# Minibinder design against Rossellomorea fructose-bisphosphate aldolase

A tryptophan stood out at the site studied here, on a strand of fructose-bisphosphate aldolase from Rossellomorea. The target sequence, possibly a single domain of the enzyme, was: MHISRGAVISYINDEEYKELSTEGLDHPSKNDFRKFTFTLNIEHSEDVIKRDITFPDDQVWKKTIDTIDGQKRYWVGKGNEQNNEDENVVTYYREFIFYSKGLTNKDIKKALNTIEFEVYIETEVGTPTEETYRVGDYIEVPSQSGH

The 69-residue minibinder began as: SRVRYPFDFKGAANRLTIGAYARRILELYRFIEEHAHQMSPEDLAEQRAELREAIERLLARIEEERRRQ

Predicted structure:
């Protein structure tokens, strides 16, 4: 069984910023926005007899970001998921852009650590895998270019 | 699993420029044309309903902008 997961918070590029409506924001700039990306991939053998994976509600991402300081910060998002019982592969993908002005990386990581994935996989032989993944534990923040 | 266009049109309705929102609508339209044969009737109906609702939101935004001018 192979599990890979990743989370990245980055700044957005000019093309992404051009698409955003910034009406109502005080002197907005591209650097006021960040993009979060989360991926989870699970590959397992055919001898799995039970697979139970709990994904967060689609609304949890927006609610989590908007609750950091009560300001509405979620902007746009997309994602997909594949969890077919007859396949040996599970995928989960989410990305969203949010208004990050006034937030530290610590504020963002703490909030995202309230989002959890639960994975239970049982094979014919051996001990079942039962794990909980907290999103904030995997966050990578690439160095900000601005120098 | 379901075959669907991976974008939240309802959440984005006032967070994208009118032009960007319109471009996303065109992408959904093309996606439906391209993948309709791979969709269940239920999934296809849901995607067509989402397309219709997104267009209605776009038209409402355009009319509101016209009235401000």
């Amino acid at each position: 069984m192979h599990i890979s997961r990743g989370a990245v918070i980055s700044y957005i590029n000019d093309e992404e910023y051009k698409e955003l409506s910034t009406e109502g924001l005080d002197h907005p700039s591209k650097n006021d926005f960040r993009k979060f990306t989360f991926t989870l991939n699970i590959e397992h053998s055919e001898d799995v007899i039970k697979r139970d994976i709990t994904f967060p509600d689609d609304q949890v991402w927006k609610k989590t970001i908007d609750t950091i300081d009560g300001q509405k910060r979620y902007w746009v998002g997309k994602g997909n998921e594949q969890n077919n019982e007859d396949e040996n592969v599970v995928t989960y993908y989410r990305e969203f852009i949010f208004y990050s002005k006034g937030l530290t990386n610590k504020d963002i990581k703490k909030a995202l650590n309230t989002i959890e994935f639960e994975v239970y996989i049982e094979t014919e032989v051996g001990t079942p895998t039962e794990e909980t993944y907290r999103v904030g534990d995997y966050i990578e923040v690439p160095s900000q270019s601005g120098h | 699993s379901r075959v669907r266009y991976p974008f939240d049109f309802k959440g984005a309705a006032n967070r994208l420029t009118i032009g960007a929102y319109a471009r996303r609508i065109l992408e959904l339209y093309r996606f439906i044309e391209e993948h309709a044969h791979q969709m269940s009737p239920e999934d296809l109906a849901e995607q067509r309903a989402e397309l219709r609702e997104a267009i209605e939101r776009l038209l409402a935004r355009i009319e509101e902008e016209r009235r401000r001018q």

All structures and binding effects described here were computed, not measured.

The site ran from the tryptophan, W75, along the strand to N84, and took in nearby E19 and S21. The starting binder made backbone hydrogen bonds from D8, R15 and T17 to target G77, S21 and E19, respectively. Its L16 rested against target V76, and its R24 formed a salt bridge with E19. A script chose the replacements, and each mutant was compared with the parent sequence, meaning the best design up to that point.

## 1. L16→N + A20→L + R24→T

According to the prediction, L16→N + A20→L + R24→T made the binder far worse at holding the target, and the parent was kept. In the binder's loop, N16 only grazed target E19 and V76, where leucine had fitted closely. On helix 2, L20 reached V76, but T24 lost the salt bridge to E19. Lost hydrophobic contact and lost charge pairing could both have contributed.

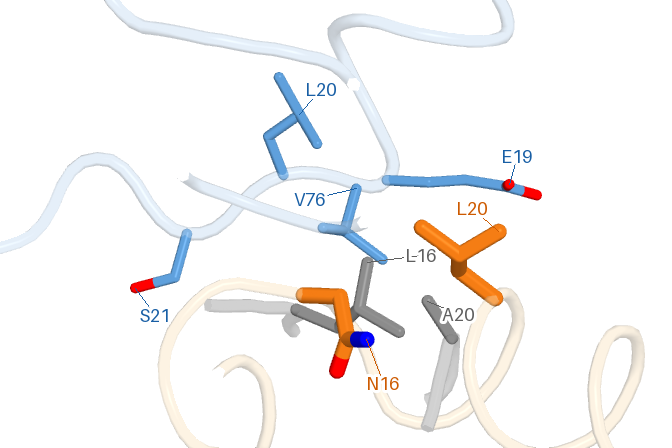
L16→N and A20→L are shown with target E19, L20, S21 and V76, with old side chains gray, new ones orange and target residues blue. These views use one predicted model apiece and draw its polar contacts as dashes; the text follows the consensus of the predictions, so the two can differ.

## 2. A12→F + R15→I

With A12→F + R15→I in helix 1, the binder was predicted to bind far worse, and the mutant was dropped. A12 had lightly touched target V76, while R15 had lain against W75 and bonded to the S21 backbone. The mutant could not be placed reliably, so its contacts offered no explanation.

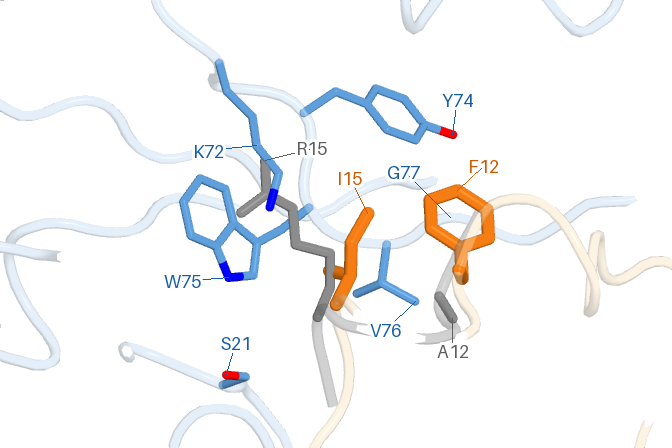
R15→I and A12→F are shown with target S21, W75 and V76.

## 3. A12→I + A20→H

The computed outcome of A12→I + A20→H was strongly negative for binding, leaving the parent in place. Binder I12 pressed more closely against target V76, and H20 kept alanine's contact with E19. These contacts did not explain the decline, though both alanines may have occupied spaces that suited a small side chain.

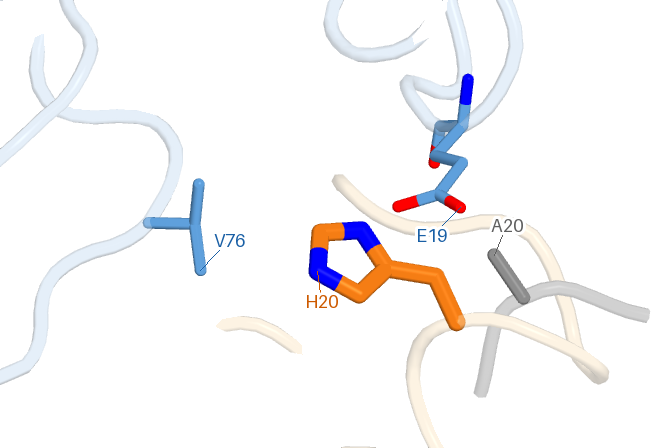
A20→H is shown with target E19 and V76.

## 4. P6→D + L16→Y

Once P6→D + L16→Y was introduced, binding was expected to increase, and this mutant became the parent sequence. Proline, in the binder's strand, had only skimmed the target. D6 formed a backbone hydrogen bond with target G79 and a salt bridge with R94, and bonded to the D58 backbone despite their shared charge. Y16 added target L20 to the loop's contacts. Proline lacks a backbone NH, so removing it may have improved strand pairing, although neither replacement was tested alone.

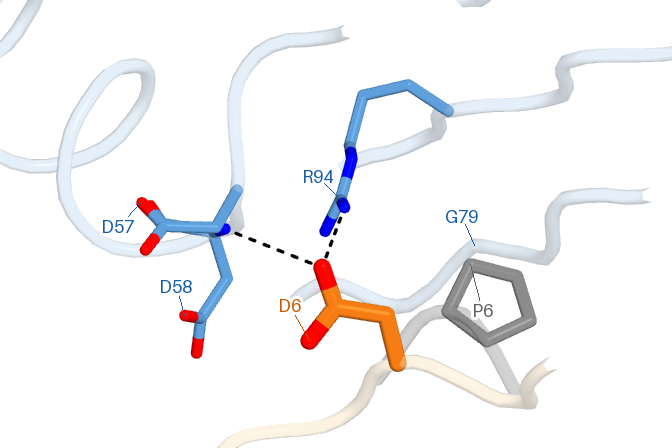
P6→D is shown with target D57, D58, G79 and R94, with the old binder laid onto the new pose.

## 5. R2→Y + R15→Q

With R2→Y + R15→Q in place, predicted binding fell, and the parent stood. Binder Y2 kept the strand's backbone bond to target N83 and added a hydrogen bond to E81. Q15 preserved arginine's contacts and also bonded to K72. Elsewhere, binder S1 and D6 lost their bonds to the backbones of target E85 and D58, but the cause of the decline remained unclear.

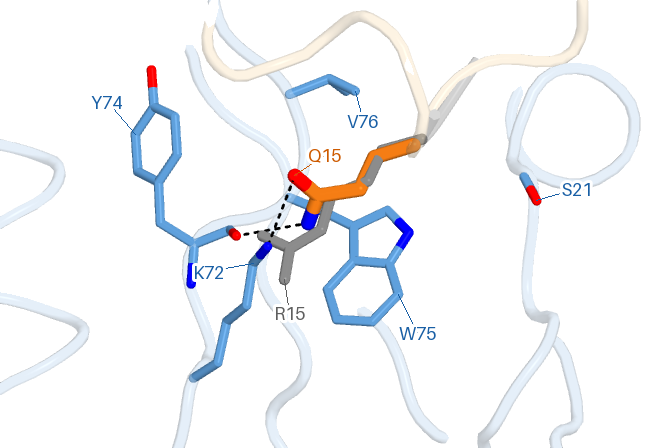
R15→Q is shown with target S21, K72, Y74 and W75.

## 6. D6→Y + E27→R

The prediction for D6→Y + E27→R was a binder no better or worse at holding the target, so the parent was retained. Y6 gave up the salt bridge to target R94 but still lay against it and kept the G79 backbone bond. On helix 2, R27 turned an attraction to target K78 into a meeting of like charges. Neither salt bridge appeared essential, though a new one between binder R4 and target D58 may have compensated.

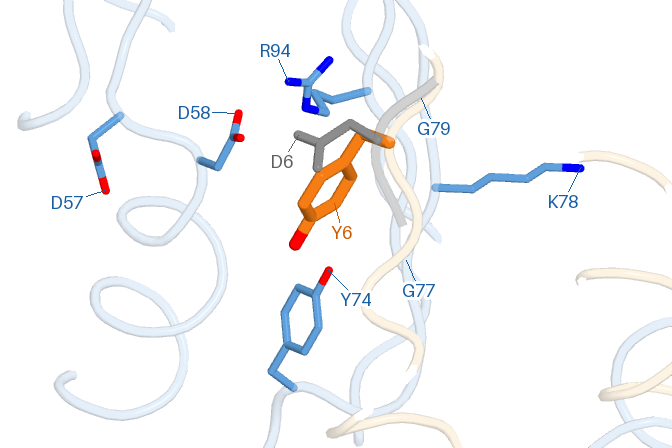
D6→Y is shown with target D58, K78, G79 and R94.

## 7. S1→H + R4→N

Carrying S1→H + R4→N, the binder was predicted to bind worse, and the mutant was set aside. At the N-terminus, H1 exchanged serine's hydrogen bond to the target E85 backbone for a backbone bond with N83. N4 kept the strand paired with target E81. Binder D6 also lost its bond to the D58 backbone, suggesting a small shift along the strand.

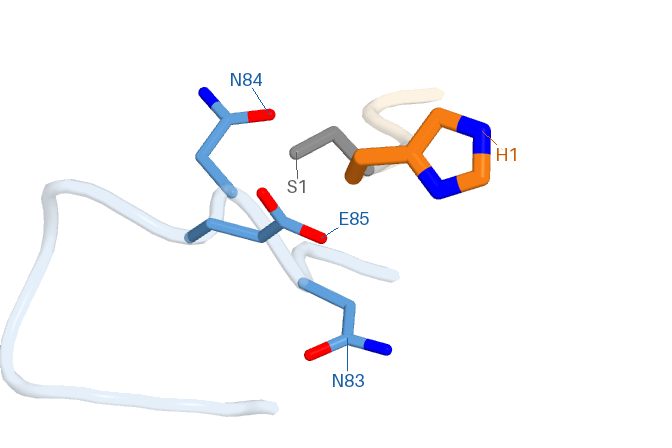
S1→H is shown with target N83, N84 and E85.

## 8. N14→Y + R15→F

Computed against the parent, N14→Y + R15→F was negative for binding and was not kept. Binder position 14 remained only loosely in touch with target S21. F15 lay against target K72 and W75 and retained the S21 backbone bond, but its ring could not supply arginine's hydrogen bond to the Y74 backbone. That loss may have mattered, as may binder D6 drawing away from target D58.

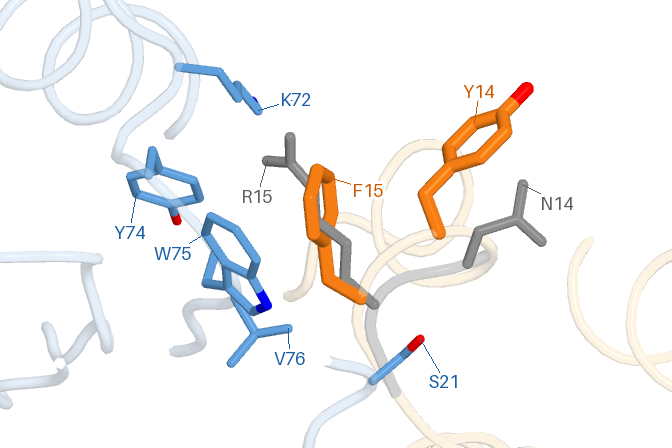
R15→F and N14→Y are shown with target S21, K72, Y74 and W75.

## 9. R24→W + F31→N

For R24→W + F31→N, binding was expected to decrease sharply, and the parent remained. Binder W24 traded the salt bridge with target E19 for a hydrogen bond and leaned against K78. Farther along helix 2, F31 had covered target N80, whereas N31 made no lasting contact. Losing that broad aromatic face was one possible cause, inseparable here from the added bulk at position 24.

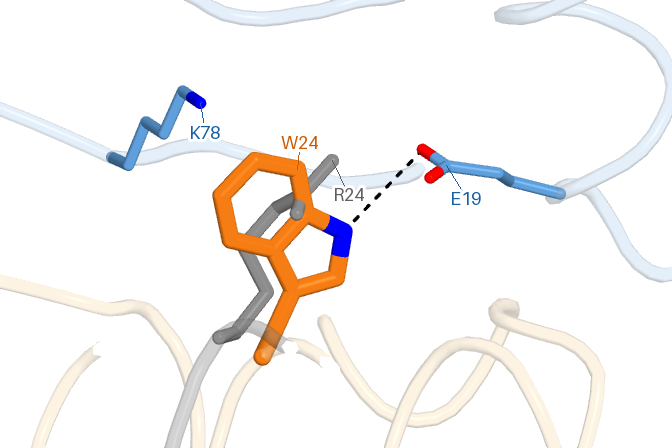
R24→W is shown with target E19 and K78.

## 10. S1→P + Y16→S + A20→E

With S1→P + Y16→S + A20→E, modelled binding fell, so the parent was unchanged. Binder P1 touched target E85 without serine's hydrogen bond, and S16 was too short to cover L20 and V76 as tyrosine had. E20 brought a negative charge beside target E19, which lost its salt bridge to binder R24. Any of these could have weakened the modelled interface.

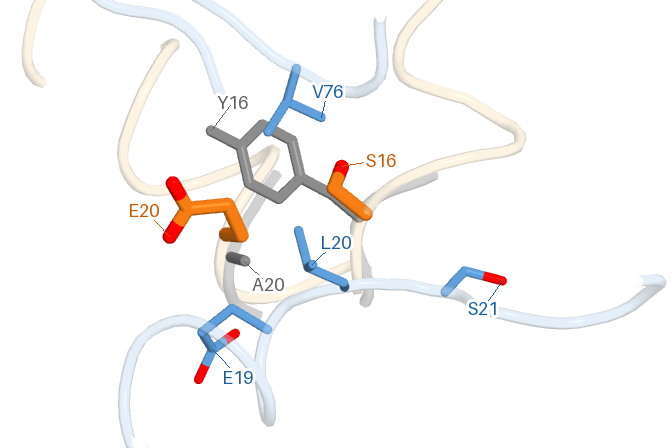
Y16→S and A20→E are shown with target E19, L20, S21 and V76.

## 11. F7→A + Y16→L + E53→Q

According to the prediction, F7→A + Y16→L + E53→Q made the binder better at holding the target, and this became the parent sequence. A7 kept the strand's contact with target K78 but not G77, and the restored L16 sat against V76. Position 53, in helix 3, stayed clear of the target. Binder R24 left target E19 to bond with the G77 backbone and lie along K78, perhaps using room freed by the phenylalanine. No single replacement could be credited.

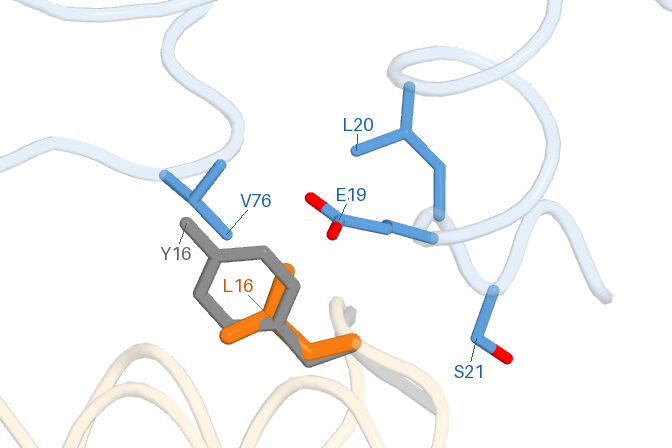
Y16→L is shown with target E19, L20, S21 and V76.

## 12. S1→Y + T17→E

With S1→Y + T17→E, the binder was expected to bind far worse, and the parent was kept. Binder S1 had bonded to the target E85 backbone, and loop residue T17 had paired with the E19 backbone. The mutant had no dependable modelled position, so repulsion between E17 and target E19 was only a conjecture.

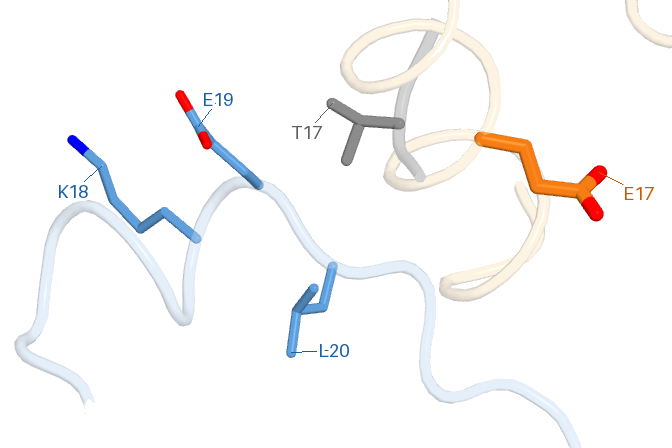
T17→E is shown with target K18, E19 and L20, with the mutant laid onto the earlier design's pose.

## 13. R23→N + R24→N

The computed outcome of R23→N + R24→N was flat for binding, and neither replacement was carried forward. Binder N23 lost the salt bridge to target E19. N24 gave up the G77 bond but offered target K78 a neutral hydrogen-bond partner in place of a like charge. These effects may have offset each other, helped by new bonds from binder D8 to target Y74 and G77.

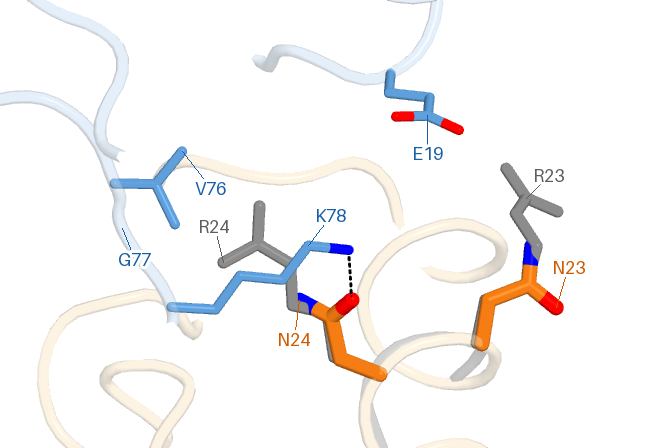
R24→N and R23→N are shown with target E19, G77 and K78.

## 14. A7→L + L16→A + R23→Y

After A7→L + L16→A + R23→Y, binding was expected to drop far below that of the parent, which was retained. Binder L7 lost contact with target K78, A16 only brushed V76, and Y23 made no salt bridge to E19. That bridge had been dispensable in mutant 13, which pointed toward the other losses. Position 16 was a likely contributor, since asparagine and serine there had also accompanied declines.

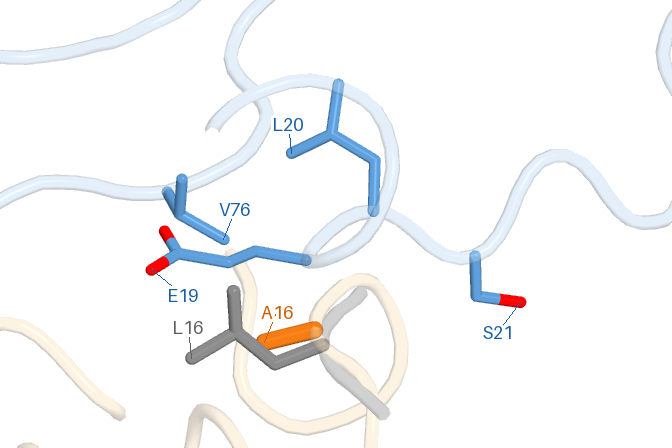
L16→A is shown with target E19, L20, S21 and V76.

## 15. R24→M + E50→N

With R24→M + E50→N in place, predicted binding rose, and this mutant became the parent sequence. Binder M24 lost arginine's bond to the target G77 backbone but still lay along K78, now without a competing positive charge. Methionine plausibly suited the hydrocarbon stem of that lysine. Binder Y5 also reached K78, and D6 regained its bond to the D58 backbone. Position 50, in helix 3, stayed off the target, though an indirect effect could not be excluded.

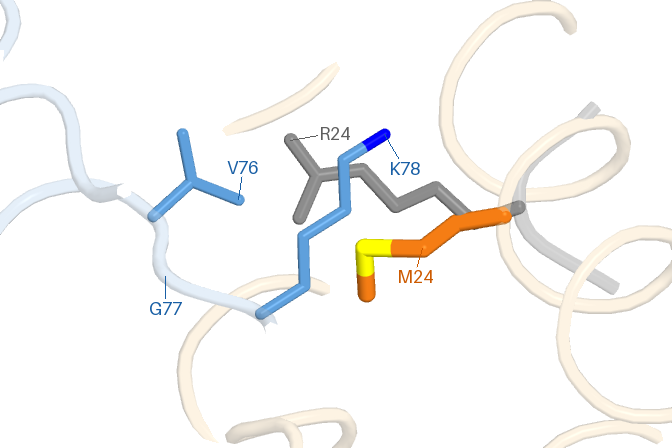
R24→M is shown with target V76, G77 and K78.

## 16. R23→K + F31→R

The prediction for R23→K + F31→R was a far weaker hold on the target, so the parent stood. Binder K23 preserved the salt bridge with target E19. R31 lost phenylalanine's contact with N80 and placed a positive charge near K78. Together with mutant 9, this suggested that the ring at position 31 was hard to replace with a polar side chain.

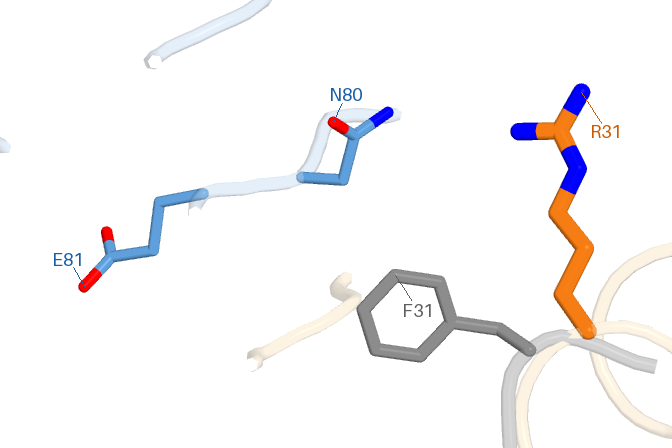
F31→R is shown with target N80 and E81.

## 17. D8→H + R15→N

Carrying D8→H + R15→N, the binder was predicted to bind about the same, and the parent was kept. Just past the binder's strand, H8 lost the salt bridge to target K62 but turned a like-charge approach to D58 into a hydrogen bond and touched Y74 and G77. N15 stayed against target S21 and W75, bonding to K72 and the W75 backbone instead of Y74. The added contacts brought no net predicted gain.

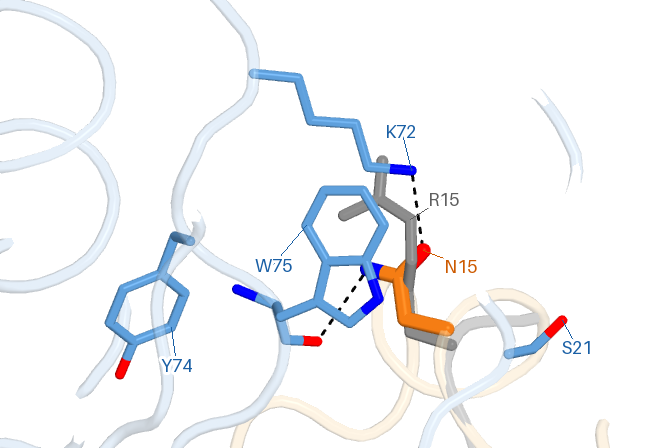
R15→N is shown with target S21, K72, Y74 and W75.

## 18. R2→Y + R15→H

Computed against the parent, R2→Y + R15→H left binding level and was not adopted. Binder Y2 kept the backbone bond to target N83 and rested against that residue rather than E81. H15 retained the S21 bond and W75 contact, and bonded to the backbone of W75 instead of Y74. The preserved backbone pairing may explain why both replacements were tolerated.

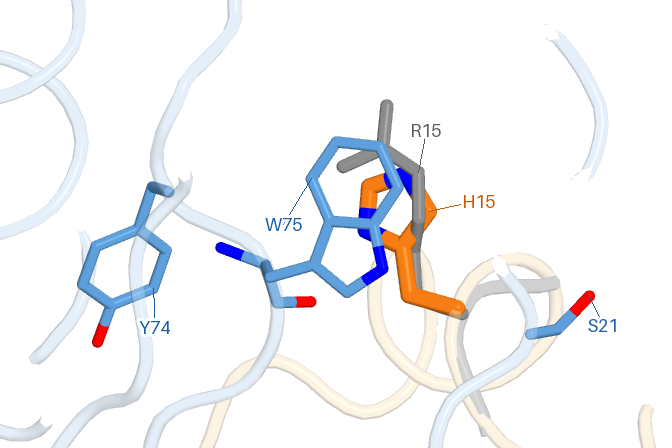
R15→H is shown with target S21, Y74 and W75.

## 19. S1→R + T17→F

With S1→R + T17→F, binding was expected to decrease sharply, and the parent remained. The binder adopted a different pose: R1 had no stable contact, and F17 left target E19 for target G6, A7, V8 and T39. The large ring may have fitted poorly where threonine had paired with the target backbone, although the replacement at position 1 could also have contributed.

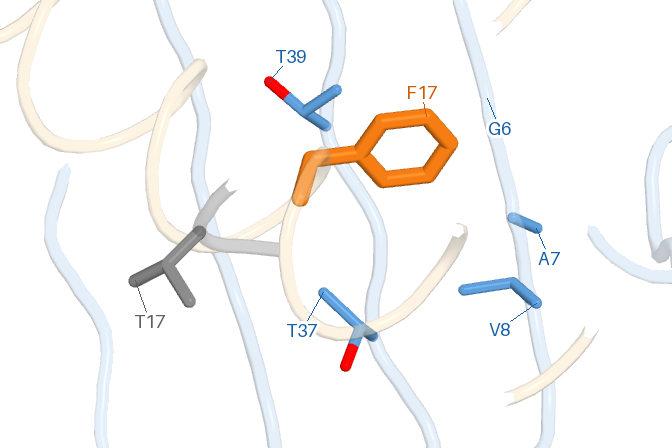
T17→F is shown with target G6, A7, V8, T37 and T39, with the old binder laid onto the new pose.

## The resulting design

Mutant 15 was the best overall, with a confidently modelled interface and far better predicted binding than the start. It carried P6→D + F7→A + R24→M + E50→N + E53→Q, with position 16 back at leucine. Its sequence was: SRVRYDADFKGAANRLTIGAYARMILELYRFIEEHAHQMSPEDLAEQRANLRQAIERLLARIEEERRRQ

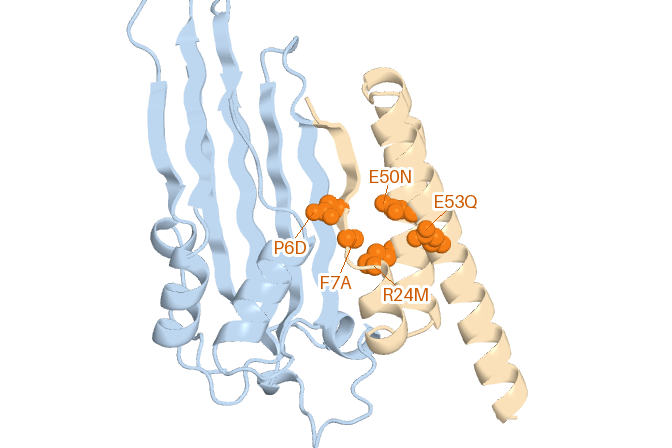
The whole final complex is shown with the target pale blue, the binder pale orange and the side chains that differ from the start as orange spheres.

## What the target wanted from a binder

The predictions favored an interface built on backbone pairing, with binder positions 2, 4 and 6 bonded to target N83, E81 and G79, and positions 15 and 17 to S21 and E19. Aspartate at 6 complemented target R94, though tyrosine was tolerated. Position 15, against target W75, accepted arginine, asparagine or histidine; glutamine, phenylalanine and isoleucine appeared only in poorer mutants.

The favored hydrophobic contacts were leucine or tyrosine at binder position 16 against target V76, phenylalanine at 31 against N80, and methionine at 24 with alanine at 7 along K78. Salt bridges from binder D8, R23 and E27 appeared negotiable.

Because replacements always came in groups, the cautions were inferences. The predictions argued against shrinking position 16 or making it small and polar, putting polar residues at 31, enlarging the alanines at 12 and 20, and replacing S1 or T17 with the larger residues tried.